# Side-chain swaps in an antibody Fv against a family 3 O-methyltransferase

A lone phenylalanine stands out among the glutamates, arginines and alanines of a largely helical patch on a family 3 O-methyltransferase from the Terrabacteria group. This patch was the site for an antibody Fv. Every structure and outcome below came from computational prediction, and no binding was measured.

Target sequence, possibly one domain of the protein: MKARSDALLKPAQARYLEGLLPERDPVARAIEAHARAHGVPIVDPEVGVFLYIAARSAGVRRALEIGTATGYSALWIARALPPEGRLVTIDIDPERQAFARERWQEAGVSERVETRLGPALEVLPTLQGPFDLLFIDAVKQEYRAYLERALPLLQPGAVVLADNVLWKGRIAEGRRDAETEALRAFNAFVTRHPRLTALLLPIGDGLLYAIVH

Starting Fv: VH: DVQLQESGPSLVKPSQTLSLTCSVTGDSITRNLWSWIRKFPGNRLEYMGYVAYDGKTRYNPSLKSRISITRDTSKNQYYLDLNSVTTEDTATYYCANFSLNYWGQGTLVTVSA VL: DIVLTQSPATLSVTPGNSVSLSCRASQSVEVLLHWYQQKSHESPRLLIKAASTLESGIPSRFSGSGSGTDFTLSINSVETEDFGMYFCQQNFNRPKTFGGGTKLEIK

Predicted starting complex, target first:
Amino acid sequence: MKARSDALLKPAQARYLEGLLPERDPVARAIEAHARAHGVPIVDPEVGVFLYIAARSAGVRRALEIGTATGYSALWIARALPPEGRLVTIDIDPERQAFARERWQEAGVSERVETRLGPALEVLPTLQGPFDLLFIDAVKQEYRAYLERALPLLQPGAVVLADNVLWKGRIAEGRRDAETEALRAFNAFVTRHPRLTALLLPIGDGLLYAIVH
Amino acid sequence: DVQLQESGPSLVKPSQTLSLTCSVTGDSITRNLWSWIRKFPGNRLEYMGYVAYDGKTRYNPSLKSRISITRDTSKNQYYLDLNSVTTEDTATYYCANFSLNYWGQGTLVTVSA
Amino acid sequence: DIVLTQSPATLSVTPGNSVSLSCRASQSVEVLLHWYQQKSHESPRLLIKAASTLESGIPSRFSGSGSGTDFTLSINSVETEDFGMYFCQQNFNRPKTFGGGTKLEIK
Repeated sequence: MKARSDALLKPAQARYLEGLLPERDPVARAIEAHARAHGVPIVDPEVGVFLYIAARSAGVRRALEIGTATGYSALWIARALPPEGRLVTIDIDPERQAFARERWQEAGVSERVETRLGPALEVLPTLQGPFDLLFIDAVKQEYRAYLERALPLLQPGAVVLADNVLWKGRIAEGRRDAETEALRAFNAFVTRHPRLTALLLPIGDGLLYAIVH
Repeated sequence: DVQLQESGPSLVKPSQTLSLTCSVTGDSITRNLWSWIRKFPGNRLEYMGYVAYDGKTRYNPSLKSRISITRDTSKNQYYLDLNSVTTEDTATYYCANFSLNYWGQGTLVTVSA
Repeated sequence: DIVLTQSPATLSVTPGNSVSLSCRASQSVEVLLHWYQQKSHESPRLLIKAASTLESGIPSRFSGSGSGTDFTLSINSVETEDFGMYFCQQNFNRPKTFGGGTKLEIK
């Protein structure tokens, strides 16, 4: 049924769904335009909307993000938070975080976002929980390690999300590159983990959606 | 509240290095990104560059290899060095945070023989 | 570099009247355009961020509009404290660039 070779959705179906996405504010559109102009990766707009809905539905107050990039996903998560809510976002690149911080300031959410600079596996041990949302979107080979080190910081009922879990469809092919193999291992790990109830959603490039017990 | 203040000489001779200090209070310079901007006679503003959280820098290409921005985290200060100045470098120099919503008072530097 | 062209260079206005200042970008900056006021012997003051969002503490007689390449700062019922220089500034591409300014003066 979803095993058709030309994608999870036919092109017309994908365009139809894209046309129904909520109107994005001007700052979100500016990040999207910048990404197209400079070839920088961001989550698909539908994943951004999903992050907002998931965070609002779970009443998220303290979120953790691994992979700030240009600040697009953080913008969606930060908008879902109450005024006193906080997002901690980690990236190794100070220039990307500077661009992101400007966007958050323009969007009026900068006070809700705390940046941490450094390799995520070095930053995670310095954080204190509890967090009620985790979003993973950084080095693909490190996804399992991110989750393992972040899991003690998550409270029961926390939402876990990870982008790119289908990796352009490569997950289901015979590819043996390091990123594809690491994401296969991550997908098996999270779906078998005794503390998680997990589902891989076929939106964007595949999105992990899980709840911590 | 974050406050910034520039200090340094008001007169520099051509071919020398223009050196300025920005003193920051109300925040640690290791927690933000910090900028230098200058305003020429005739009201033209130029963004010169910044120093990031980890000490890395990014400069306006128009300044090529003449500019250096450094910091001293123990003094909570960051610095501008502009090499090989000419009279065209006469300007009011400002330090500011990266988002440009907190500025120093500005200091006029004249390049003259 | 993105060039910002402000017009007019000088705008004379009687207090109580309204004015509009123009900023045009050499390529799209989306909404990532900001407006600053600078009075004599003072530092620039942020008025409007992201084309139309008023900075905290700025009087509501200031407003901004536009996107892409054409932007406008409007001052409704100019007060004597509003005279000075106005600059636009873009954050879309590095390096950050400023417009040449508009001088708002009495008369």

HC and LC mark the antibody's heavy and light chains, each numbered sequentially rather than by an antibody scheme. Each candidate was built on, and compared with, the best design so far, called the template.

## LC P95L

Computed binding went up with LC P95L, in CDR-L3. Neither the proline nor the leucine held a steady contact with the target, but the neighbouring contacts shifted. LC N91 gained hydrogen bonds to target E102 and R103, while LC N93 lost its bond to target H38. Proline restricts the backbone, so replacing it may have let the loop settle differently. This candidate became the template.

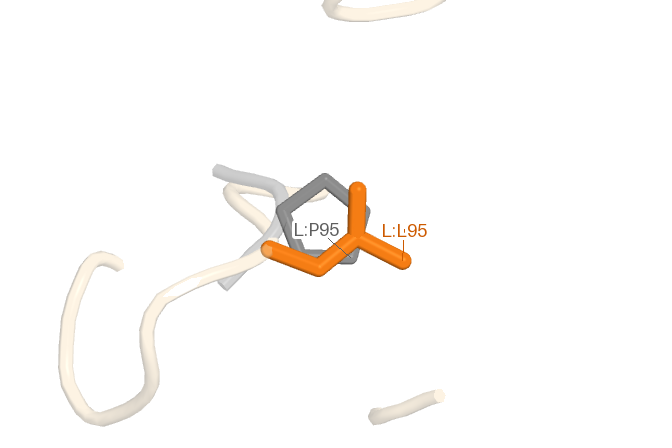
LC P95L, with the old side chain in gray and the new one in orange; target residues, blue in the close-ups, are too distant to appear here. Here and below, any dashes link polar atoms that lie close in one sampled model; the discussion ignores those that don't recur across predictions.

## HC L33A

The predicted effect of HC L33A, in CDR-H1, was strongly negative. The leucine had rested against target A98, and with alanine in its place the Fv had no reliable pose. A target alanine offers only a methyl group, so the binder probably had to supply the reach for this nonpolar contact. The leucine stayed.

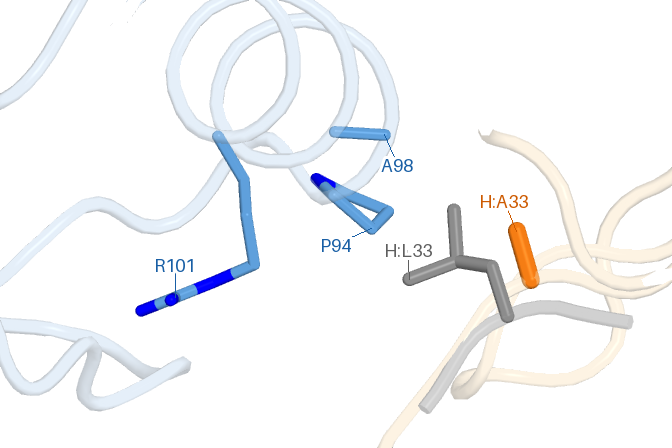
HC L33A beside target P94, A98 and R101.

## LC E30R

The candidate carrying LC E30R was predicted to bind far worse and was dropped. In CDR-L1, the glutamate had lain against target A30 and A33, whereas the arginine variant could not be placed with confidence. The swap both lengthened the side chain and reversed its charge near target R29 and R36. Repulsion or crowding was plausible, although the glutamate had shown no salt bridge.

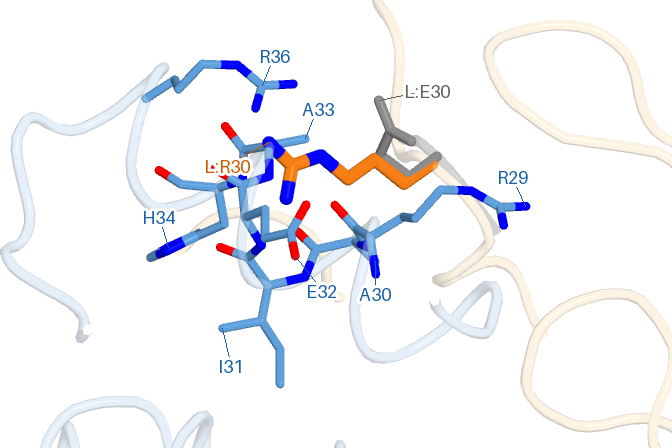
LC E30R laid onto the template's pose, with target residues including R29, A30, A33 and R36.

## HC R31N + D54N

Together, HC R31N + D54N sent computed binding sharply down. HC R31, in CDR-H1, had made no lasting target contact, while HC D54, in CDR-H2, had sat against target P94 and L117. The double variant gave no dependable pose. Each swap removed a charge, and although only the aspartate had touched the target, the loss could not be assigned to either alone. Neither was kept.

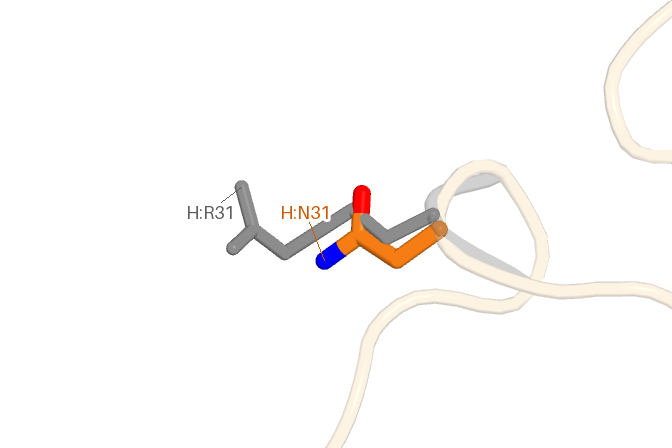
HC R31N laid onto the template's pose, with no target residue near enough to draw.

## LC L32V

LC L32V, in CDR-L1, was predicted to be highly deleterious. The leucine had bridged target A30 and R103, which lie on separate helices, and the valine variant had no trustworthy placement. Valine is also nonpolar, but it is shorter and branches nearer the backbone, so it may have failed to span that gap. The template was unchanged.

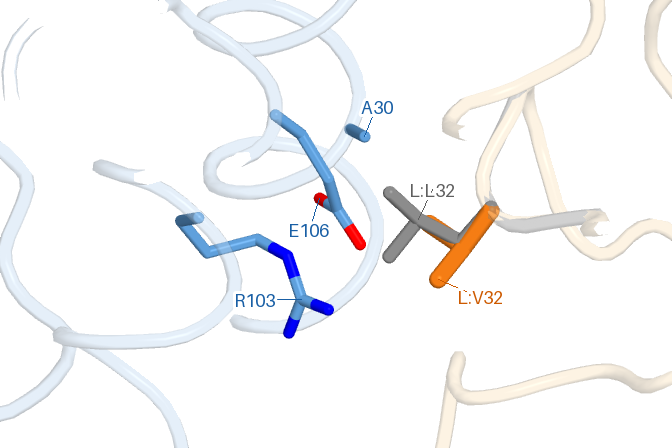
LC L32V laid onto the template's pose, near target A30, R103 and E106.

## HC L33F

With HC L33F, computed binding fell steeply. The leucine's contact with target A98 gave way to an uncertain pose, as it had with alanine. Since both a smaller side chain and a larger, more rigid one fared badly, this position appeared to need a particular size and shape as well as nonpolar character. Leucine was retained.

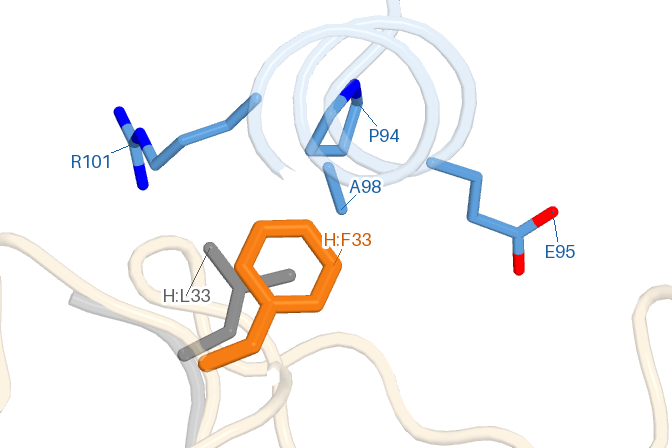
HC L33F beside target P94, E95, A98 and R101.

## LC R94F

The swap LC R94F, in CDR-L3, had a large positive predicted effect. The arginine had leaned on target E95 and formed a salt bridge with it. Phenylalanine gave up that bridge but touched target E95, R96 and F99. Elsewhere, HC L33 added contacts with target P94 and E95, and HC K56 closed on target E95, while HC S99 lost a hydrogen bond to target Q105.

Exposed salt bridges often contribute little, because water competes for both charges. A nonpolar side chain may have suited this spot better, covering the carbon portion of target E95 without bringing a positive charge near target R96. The candidate became the new template.

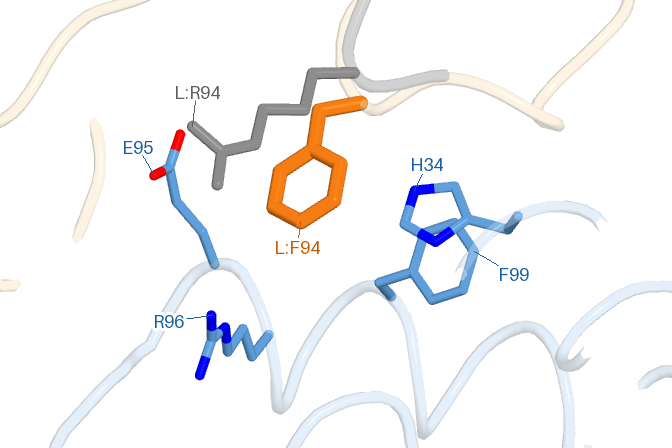
LC R94F among target H34, E95, R96 and F99.

## HC Y50R

HC Y50R, in CDR-H2, was predicted to bind much worse. The tyrosine had both packed against target E95 and hydrogen-bonded to it, and arginine replaced this with a salt bridge. HC S99 regained its bond to target Q105, but HC L33 lost target P94 and E95, and HC K56 lost its packing on target E95. The added charge apparently could not make up for the ring and the close fit around it, so tyrosine stayed.

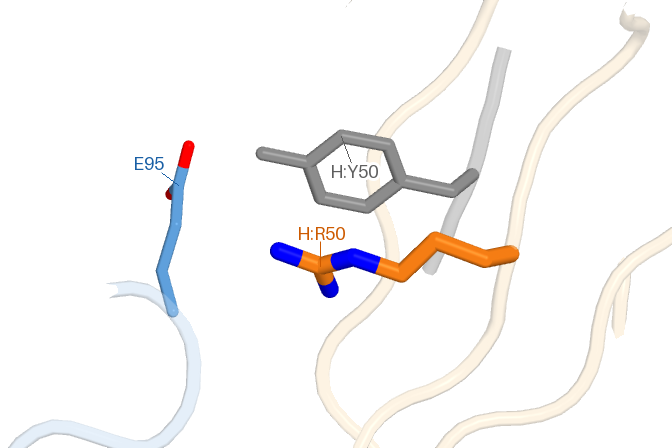
HC Y50R facing target E95.

## LC N91S

Computed binding went down with LC N91S. This CDR-L3 asparagine had hydrogen-bonded to target E102, R103 and E106, whereas serine held only R103. LC H34 also lost its hold on target E106, although HC S99 gained contact with target E102. An amide can donate and accept hydrogen bonds at a greater reach than a serine hydroxyl, which likely suited this cluster of mixed charges. The swap was discarded.

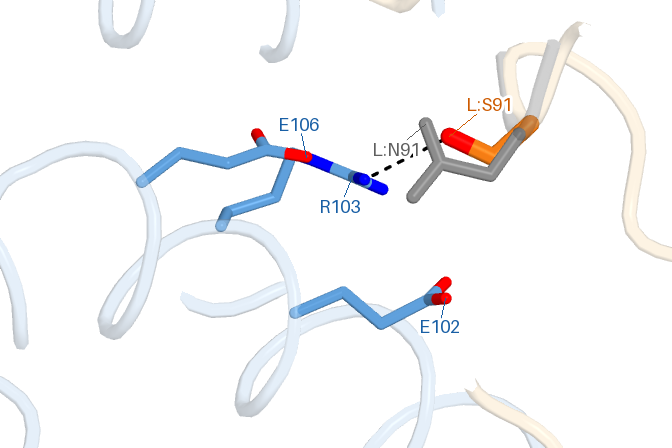
LC N91S near target E102, R103 and E106.

## HC Y53S + S99A

The pair HC Y53S + S99A was predicted to be beneficial. In CDR-H2, the tyrosine had covered target P94 and L117, which serine only grazed. In CDR-H3, the original serine had brushed target E102 and Q105, and alanine brushed only E102. LC H34 lost its hydrogen bond to target E106. These thinner contacts did not explain the gain, and neither swap was tested alone. Both were carried into the template.

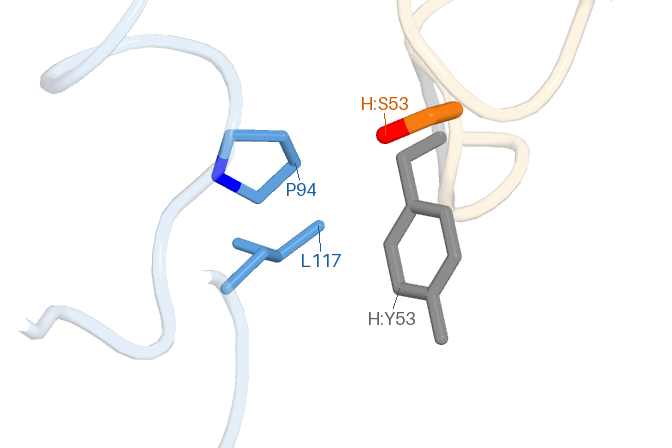
HC Y53S beside target P94 and L117.

## LC F94I

LC F94I was predicted to be neutral. Isoleucine stayed against target E95 but did not reach target R96 or F99, as phenylalanine had. This suggested that the earlier gain at this position owed more to replacing arginine with a nonpolar group than to the aromatic ring or its extra reach. With no clear advantage from the swap, the template kept phenylalanine.

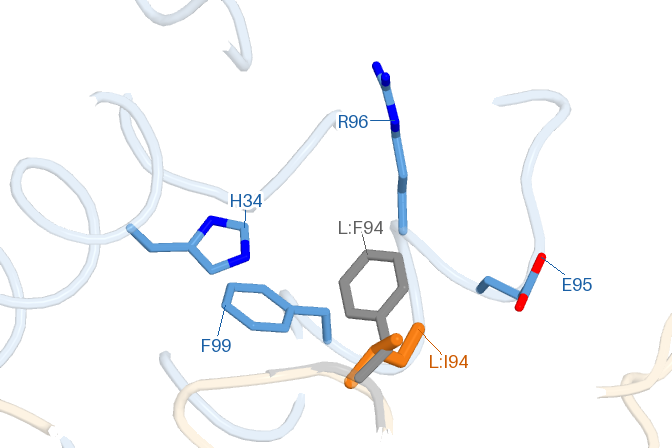
LC F94I among target H34, E95, R96 and F99.

## HC F98S

The predicted effect of HC F98S, in CDR-H3, was large and negative. The ring had lain across target A98 and E102, while serine scarcely met E102. Contacts also vanished between HC D54 and target P94, LC F92 and target A33, and LC F94 and target E95. New hydrogen bonds, from LC H34 to target E106 and from LC K49 to the backbone of target Q105, did not compensate. The ring probably helped seat both chains, and it was retained.

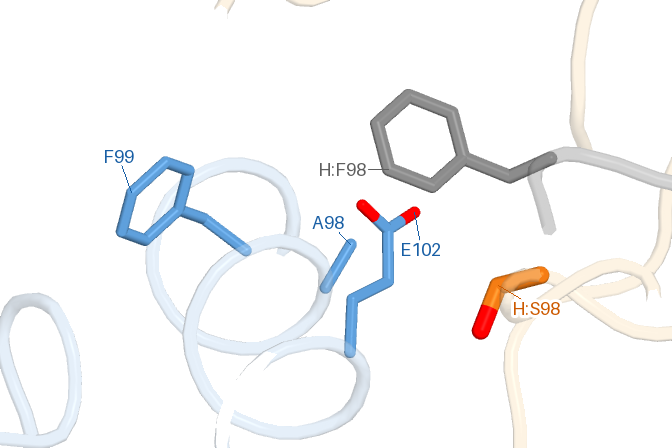
HC F98S beside target A98, F99 and E102.

## HC L33M + LC F92M

Combining HC L33M + LC F92M lowered computed binding substantially. The HC methionine kept the leucine's contacts with target E95 and A98 but lost P94. The LC methionine, in CDR-L3, met target A33 and H34 just as phenylalanine had. Nearby, LC N93 lost its hydrogen bond to target H38, which had reappeared in the template, and LC F94 drew away from target R96 and F99. Flexible methionines may have braced the interface less well, but their separate effects were unknown. Neither was adopted.

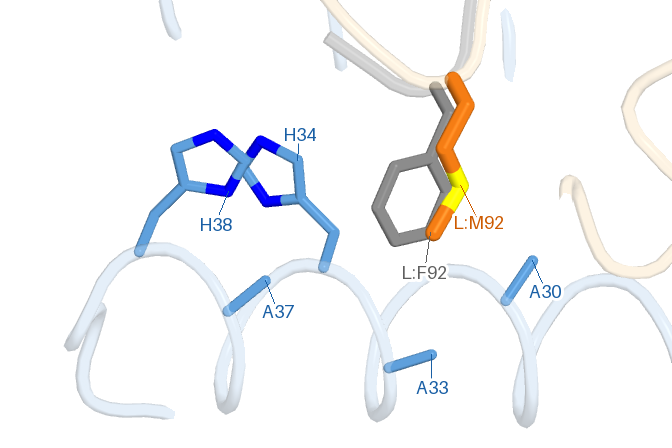
LC F92M near target A30, A33, H34, A37 and H38.

## LC V31Y

A candidate with LC V31Y, in CDR-L1, was predicted to bind far worse. Valine had touched only target P26. Tyrosine extended to target V27, A30 and E106 as well, hydrogen-bonding to the last, and LC F92 gained target A37. However, LC H34 lost its packing on target E106, LC N91 on target E102, and HC L33 on target E95. The bulky ring seemed to win local contacts by displacing the rest of the Fv, so valine stayed.

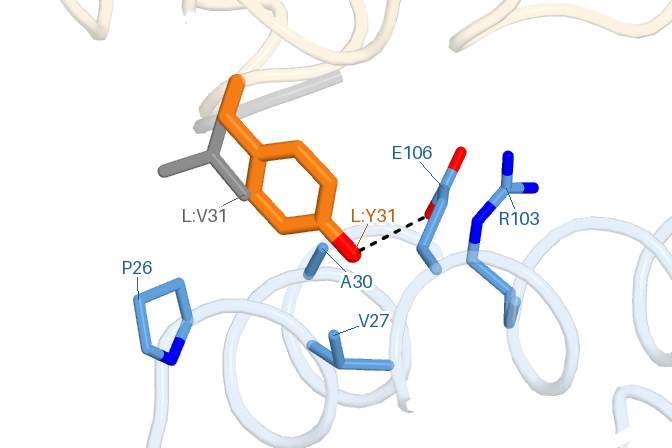
LC V31Y among target P26, V27, A30, R103 and E106.

## The resulting design

The best design carried LC P95L + R94F and HC Y53S + S99A. It was predicted to bind far better than the starting Fv, with a confidently modelled interface.

Final Fv: VH: DVQLQESGPSLVKPSQTLSLTCSVTGDSITRNLWSWIRKFPGNRLEYMGYVASDGKTRYNPSLKSRISITRDTSKNQYYLDLNSVTTEDTATYYCANFALNYWGQGTLVTVSA VL: DIVLTQSPATLSVTPGNSVSLSCRASQSVEVLLHWYQQKSHESPRLLIKAASTLESGIPSRFSGSGSGTDFTLSINSVETEDFGMYFCQQNFNFLKTFGGGTKLEIK

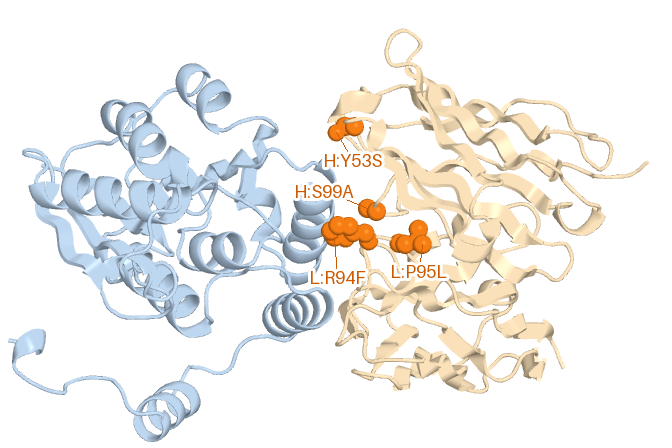
The final complex, with the target in pale blue, the Fv in pale orange and the side chains that differ from the start as orange spheres.

## What the predictions favored

The predictions favored well-fitted nonpolar side chains along the target helix running from P94 to E106. These were leucine at HC 33 over target P94, E95 and A98, phenylalanine at HC 98 over target A98 and E102, and phenylalanine or isoleucine at LC 94 against target E95. On the neighbouring helix, they favored leucine at LC 32 and glutamate at LC 30 beside target A30, with a compact valine at LC 31 against target P26.

Among polar contacts, the preferred partners were tyrosine at HC 50 for target E95 and asparagine at LC 91 for target E102, R103 and E106. Salt bridges from HC K56 and R58 to target E95, and from LC K96 to target E102, were present in the final model but never tested. Leucine was favored over proline at LC 95, apparently indirectly, and serine at HC 53 with alanine at HC 99 was supported only as a pair.

The predictions argued against arginine at HC 50 or LC 94, despite the acidic partner, and at LC 30. They also disfavored shrinking HC L33, HC F98, LC L32 or LC N91, and placing an aromatic ring at HC 33 or LC 31.